# Designing a minibinder for a Sphingomonadales plasmid stabilization protein

How can a small protein cover nonpolar side chains when charged and polar ones lie right beside them? Burying hydrocarbon is generally favorable, but taking water away from a charge has a cost. A largely helical site on the target, a plasmid stabilization protein from Sphingomonadales, poses this problem.

Target sequence: MIEFSSGARRDLKDIFDWIAKDSPATALRIIGRLRQNIEILADFLQLGKVGRIENTFELSVSGLPYIVIYRLGFGGKPDNILIEAIVHTSRKYPSVE

Starting minibinder, 94 residues: DDAFLEHKADGSTSPEEIAKKVVEALREKGLKLKDPKKKPVPGVDAFDVPADDPNQAVNIYMGPQDGSTFVLVTIKNGKNANALLAAIEKKLKQ

In silico complex, binder last:
């Protein structure tokens, strides 16, 4: 099961809003691609590399400038995935934004 | 709090019918929503769904994805966002 934190939902909204200033169609397509890549984690829990923050993993999204930050075992269930953040690769992480 | 759902719907279902299903699912969860209004957004099918509460709002964006329709729903000030998103997803699969 994949759940999104409130921070990750805010990140998705920010990504959508930023791109939609120029093209709502492009924004919708990019969000759809991000979701498709995140859904792969349901079958391949450790596809991401070990993350910079303790107890996280980082999935680089192929062809897009985003990294998905996630945790495994959320709620005491080993197959549960919590999406913590979605960050642009040009930004420092952990963020000083 | 805002909520943000992405869902892949059957490409044969019209944007108007998808918007109706989203509103129906949310109304079943207790939101007092007016009828969806199509808004002119280049390159997508977009709907504004006013609520009786002026501090709530629902927006629906739809576009093609691999022979299906990708549906994105935003809910402003939607309590229990995960439950609302689950209800929408269930309705769209019917």
């Amino acid at each position: 099961m994949i759940e999104f934190s409130s921070g990750a939902r805010r990140d998705l909204k920010d990504i959508f809003d930023w791109i939609a200033k120029d093209s709502p169609a492009t924004a919708l397509r990019i969000i759809g691609r991000l979701r498709q890549n995140i859904e792969i984690l349901a079958d391949f829990l450790q596809l991401g590399k070990v993350g910079r923050i303790e107890n996280t993993f980082e999935l680089s999204v192929s062809g897009l400038p985003y990294i998905v930050i996630y945790r495994l075992g959320f709620g005491g269930k080993p197959d549960n995935i919590l999406i913590e953040a979605i960050v642009h690769t040009s930004r420092k992480y952990p963020s000083v934004e | 709090d805002d909520a943000f759902l992405e869902h892949k719907a059957d490409g044969s279902t019209s944007p108007e019918e998808i918007a109706k299903k989203v509103v129906e699912a949310l109304r079943e969860k207790g939101l007092k929503l007016k009828d969806p209004k199509k808004k002119p957004v280049p390159g997508v099918d977009a709907f504004d769904v006013p609520a009786d509460d002026p501090n709530q709002a629902v927006n629906i964006y739809m576009g093609p994805q691999d022979g299906s329709t990708f549906v994105l729903v935003t809910i402003k000030n939607g309590k229990n966002a995960n439950a609302l998103l689950a209800a929408i997803e269930k309705k769209l699969k019917q």

All structures and binding outcomes here are computed predictions, untested by experiment.

At the start, binder strand 1 sets D2 against target K13, F4 against target L12, K13, F16 and I31, and E6 against target R35. Binder Y61, F70 and L72, on strands 3 and 4, together cover target F16, L28, I31 and G32, while the binder's loop residues V41 and V44 meet target P24, A25 and L28. Each round makes one mutation in the running best and is judged against it.

## The sheet face and helix 2

What does L72->Y do on binder strand 4?

Predicted binding is unchanged, and the starting design remains the running best. Tyrosine lies against target F16, L28 and I31, as leucine does. Elsewhere, binder Q65 gains a hydrogen bond to the backbone of target L28, binder F70 trades target L28 for R35, and binder F4 loses target I31. These shifts may cancel out.

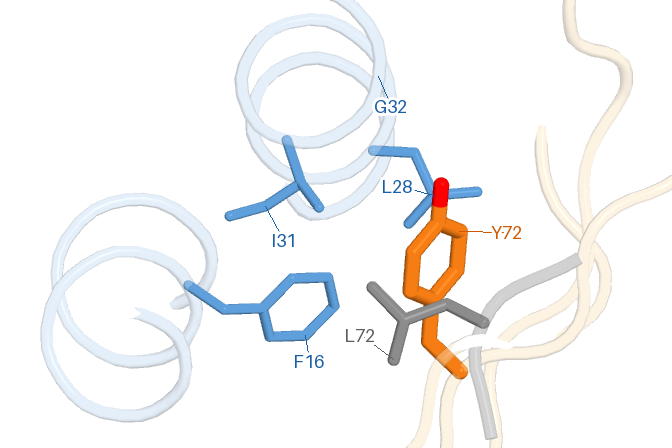
L72->Y, with the old side chain in gray, the new one in orange and target F16, L28, I31 and G32 in blue. Only one of the repeated predictions is pictured each time, with dashes for its possible hydrogen bonds; the text follows the consensus of the predictions, so the two can differ.

How does N82->Q fare on binder helix 2?

The variant is expected to bind about as well, and it is not kept. Asparagine has no steady contact with the target here, and glutamine, one methylene longer, only grazes target R9.

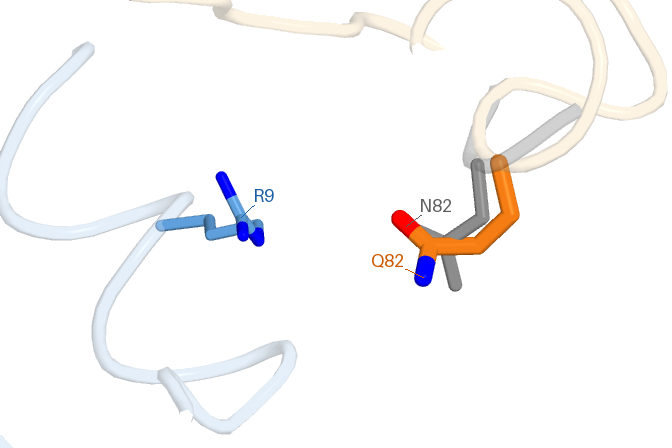
N82->Q near target R9, with the old binder laid onto the new pose.

What follows from E6->M on binder strand 1?

The design is predicted to bind far more tightly and becomes the running best. Glutamate rests only on target R35, whereas methionine keeps that contact and also reaches target F4, L12 and I31. A flexible, uncharged chain probably settles among these nonpolar residues where a carboxylate would be costly to bury. Binder Q65 also gains contact with target Q36, while binder L72 loses target I31.

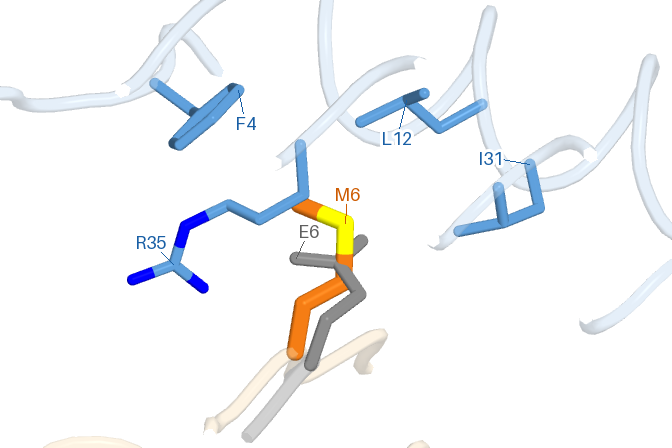
E6->M with target F4, L12, I31 and R35.

## Strand 3, strand 1 and the loops

What happens with G63->D on binder strand 3?

Predicted binding is reduced, so glycine stays. Glycine only brushes target L28, and aspartate presses against it. However, binder Q65 loses its hydrogen bond to the backbone of target G32 and its packing with Q36, and binder D66 loses its hydrogen bond to target Q36. Added bulk and charge beside a leucine may displace this stretch of the binder.

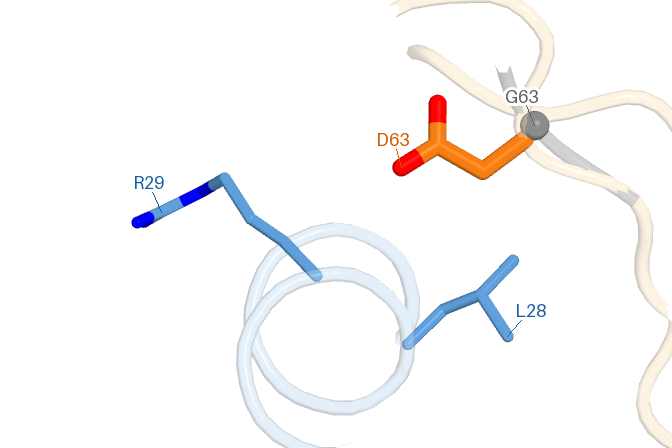
G63->D with target L28 and R29.

How does the design respond to G43->M in a binder loop?

No real change in binding is predicted, and the running best stands. Methionine skims target A25 just as glycine does, so its long side chain adds little to the interface.

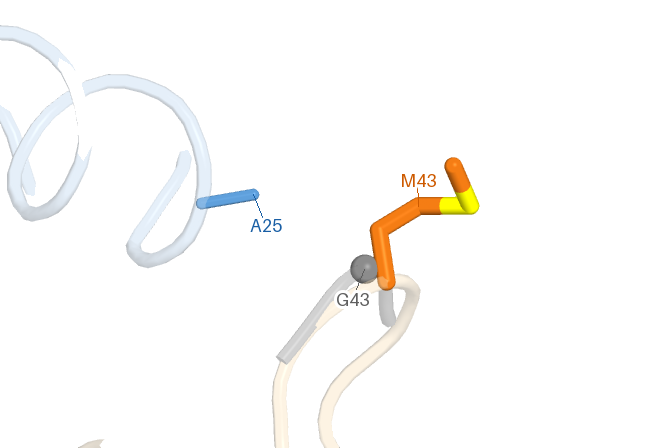
G43->M beside target A25.

What is the effect of Q65->S on binder strand 3?

This variant is expected to be a weaker binder and is set aside. Glutamine lies against target G32 and Q36, hydrogen bonding to the G32 backbone and to Q36. Serine is also polar but seems too short to span the gap, and it holds no steady contact. Binder Y61 loses its packing with target L28 as well.

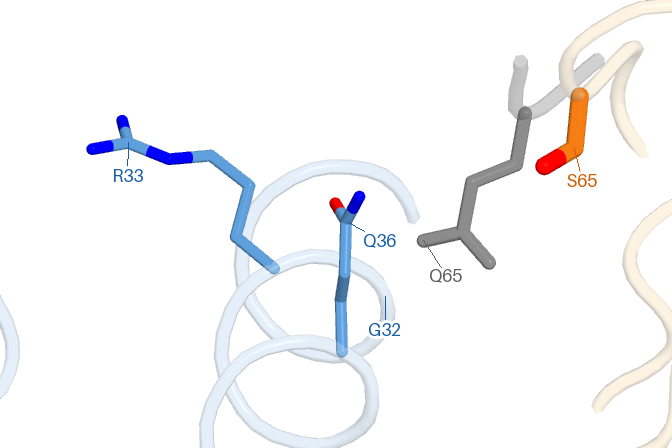
Q65->S with target G32, R33 and Q36.

Where does H7->R on binder strand 1 leave the design?

It is predicted to bind more weakly, so histidine is retained. Histidine has no lasting target contact, and arginine only just reaches target R35. Meanwhile, packing is lost between binder D2 and target K13, and between binder F4 and target I31. Bringing like charges together may unsettle the strand.

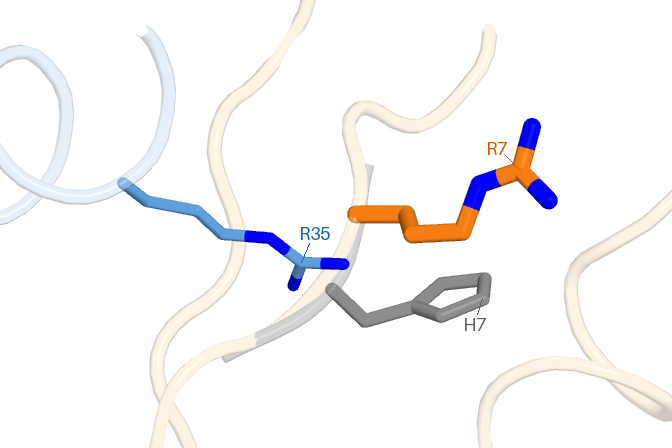
H7->R near target R35.

Back in the binder loop, what does G43->I do?

The mutation is predicted to diminish binding and is dropped. Isoleucine rests on target A25, which glycine hardly reaches, and binder N82 gains a hydrogen bond to target R9, so the contacts do not explain the result. Since methionine is tolerated here, isoleucine's branching next to the backbone may strain the loop.

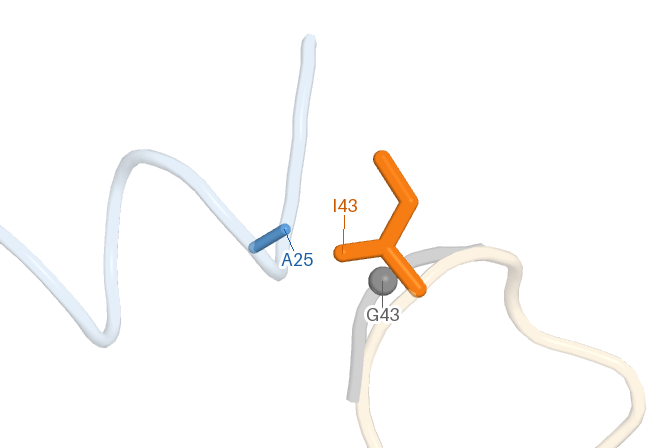
G43->I beside target A25.

What comes of D66->H, in the binder loop after strand 3?

Weaker binding is predicted, and aspartate stays. Its carboxylate accepts a hydrogen bond from target Q36, whereas histidine makes only glancing contact with that residue. The ring can form hydrogen bonds in principle, but its geometry probably suits this spot less well.

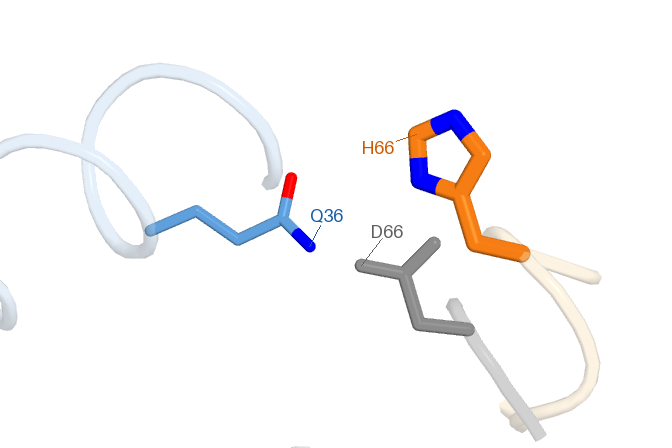
D66->H beside target Q36.

## The sheet and loop facing the target helices

How does T74->I play out on binder strand 4?

Predicted binding is improved, making this the running best. Threonine has no steady partner on the target, while isoleucine nestles against target K13 and F16. Replacing a hydroxyl with an ethyl group plausibly extends the nonpolar face to the aromatic ring and the lysine's hydrocarbon stem. Binder N82 also gains a hydrogen bond to target R9.

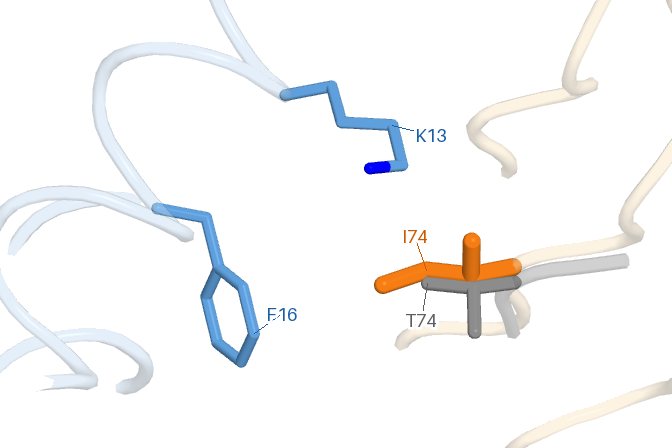
T74->I with target K13 and F16.

What does V44->L bring to its binder loop?

Predicted binding stays level, and valine is kept. Both side chains cover target A25 and L28, and leucine also reaches P24. Binder V41 already meets that proline, which may be why the extra contact counts for little.

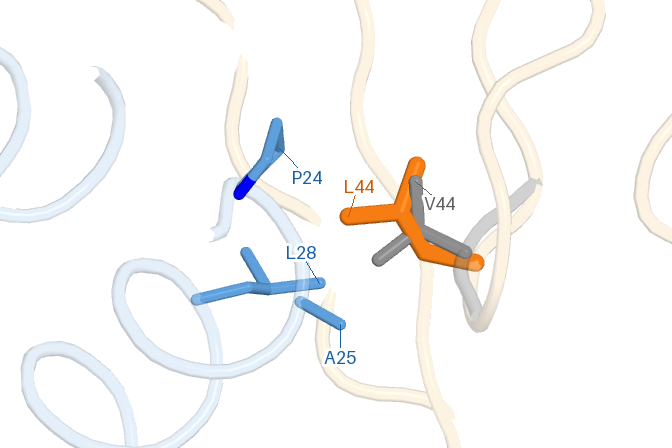
V44->L with target P24, A25 and L28.

What is the result of G63->W on binder strand 3?

The variant is predicted to bind far more weakly and is discarded. Glycine sits just within reach of target L28, but with tryptophan the complex cannot be modelled reliably, so no new contacts can be described. Taken with the aspartate result, this suggests that there is little room for a side chain here.

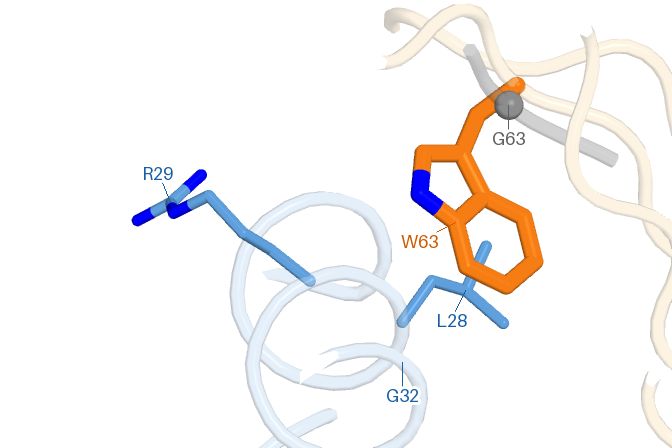
G63->W with target L28, R29 and G32.

## The rim and positions away from the target

How does F47->Y on binder strand 2 compare?

It is expected to be neither a stronger nor a weaker binder, and the running best stands. Neither ring makes steady contact with the target, and the added hydroxyl appears to be tolerated.

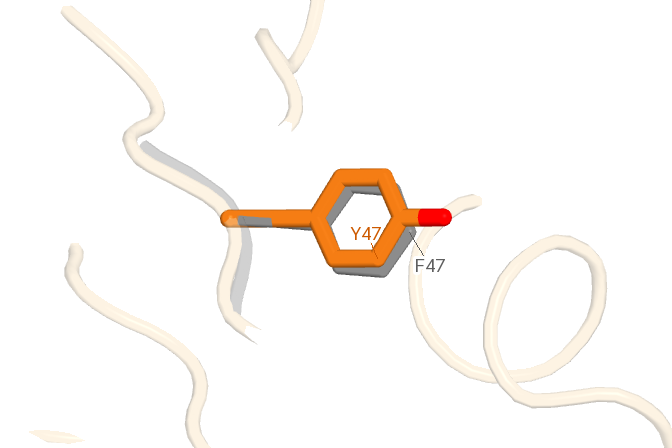
F47->Y, with no target residue close enough to draw.

What happens when binder helix 2 takes L85->A?

The mutation is predicted to boost binding and joins the running best. Neither leucine nor alanine holds a contact with the target, so the interface contacts offer no explanation. The smaller residue, which favors helices, might help the binder's own fold settle, but that is conjecture.

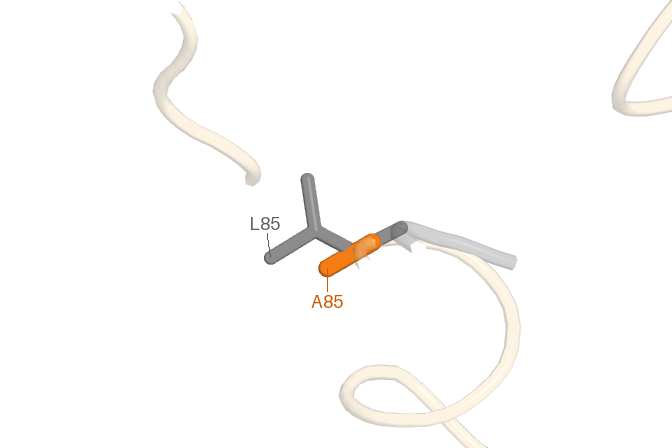
L85->A, with no target residue near enough to show.

What does D2->L do on binder strand 1?

Predicted binding is about the same, so aspartate remains. Aspartate lies against target K13 and forms a salt bridge with it. Leucine gives up the charge pair but rests on both target R10 and K13, and this wider packing may offset the loss.

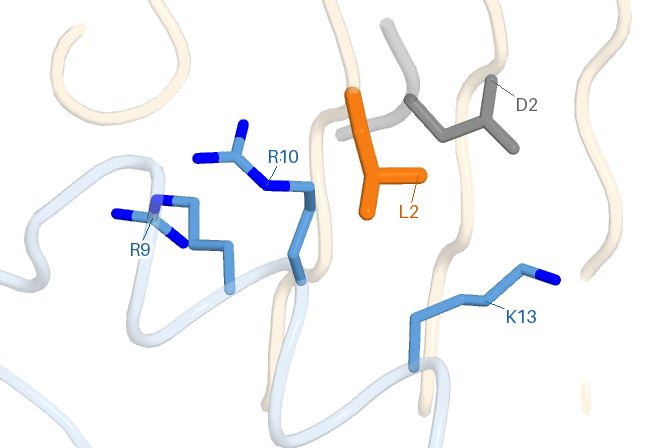
D2->L with target R9, R10 and K13.

How does N82->T turn out on binder helix 2?

The design is predicted to bind much as before, and the mutation is not carried forward. Asparagine hydrogen bonds to target R9, while threonine bonds to target E3 instead. One polar link at the rim seems to be worth about as much as the other.

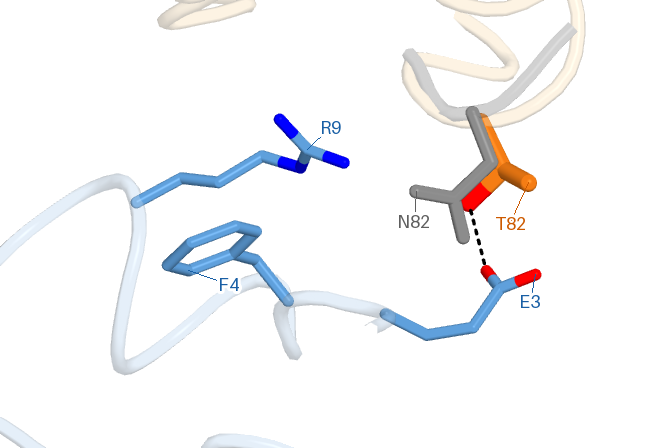
N82->T with target E3, F4 and R9.

## The whole interface

The best design overall carries E6->M, T74->I and L85->A. It is predicted to bind far more tightly than the start, and its interface is modelled with confidence.

Final sequence: DDAFLMHKADGSTSPEEIAKKVVEALREKGLKLKDPKKKPVPGVDAFDVPADDPNQAVNIYMGPQDGSTFVLVIIKNGKNANALAAAIEKKLKQ

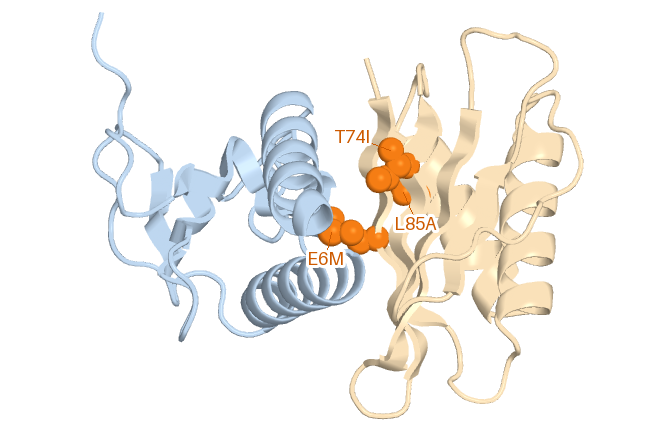
The final complex, with the target in pale blue, the binder in pale orange and the side chains that differ from the start as orange spheres.

The predictions favor a nonpolar sheet face laid over target L12, F16, L28 and I31. Aromatic and aliphatic side chains at binder F4, Y61, F70 and L72 form its center, with V41 and V44 alongside. It benefits from a flexible hydrophobic residue at binder position 6, where methionine reaches target F4, L12 and I31, and a branched one at 74, where isoleucine meets target K13 and F16.

Around that face, the predictions favor polar groups of suitable reach and shape: binder Q65 for the backbone of target G32, and binder D66 for target Q36. Binder D1 and D2 pair with target R10 and K13, and binder N82 with target R9, although positions 2 and 82 accept the alternatives tried. Away from the interface, alanine is preferred to leucine at binder position 85.

The binder changes to avoid, by these predictions, are replacing G63 with a charged or bulky residue, shortening Q65 to serine, and placing histidine at 66, arginine at 7 or isoleucine at 43.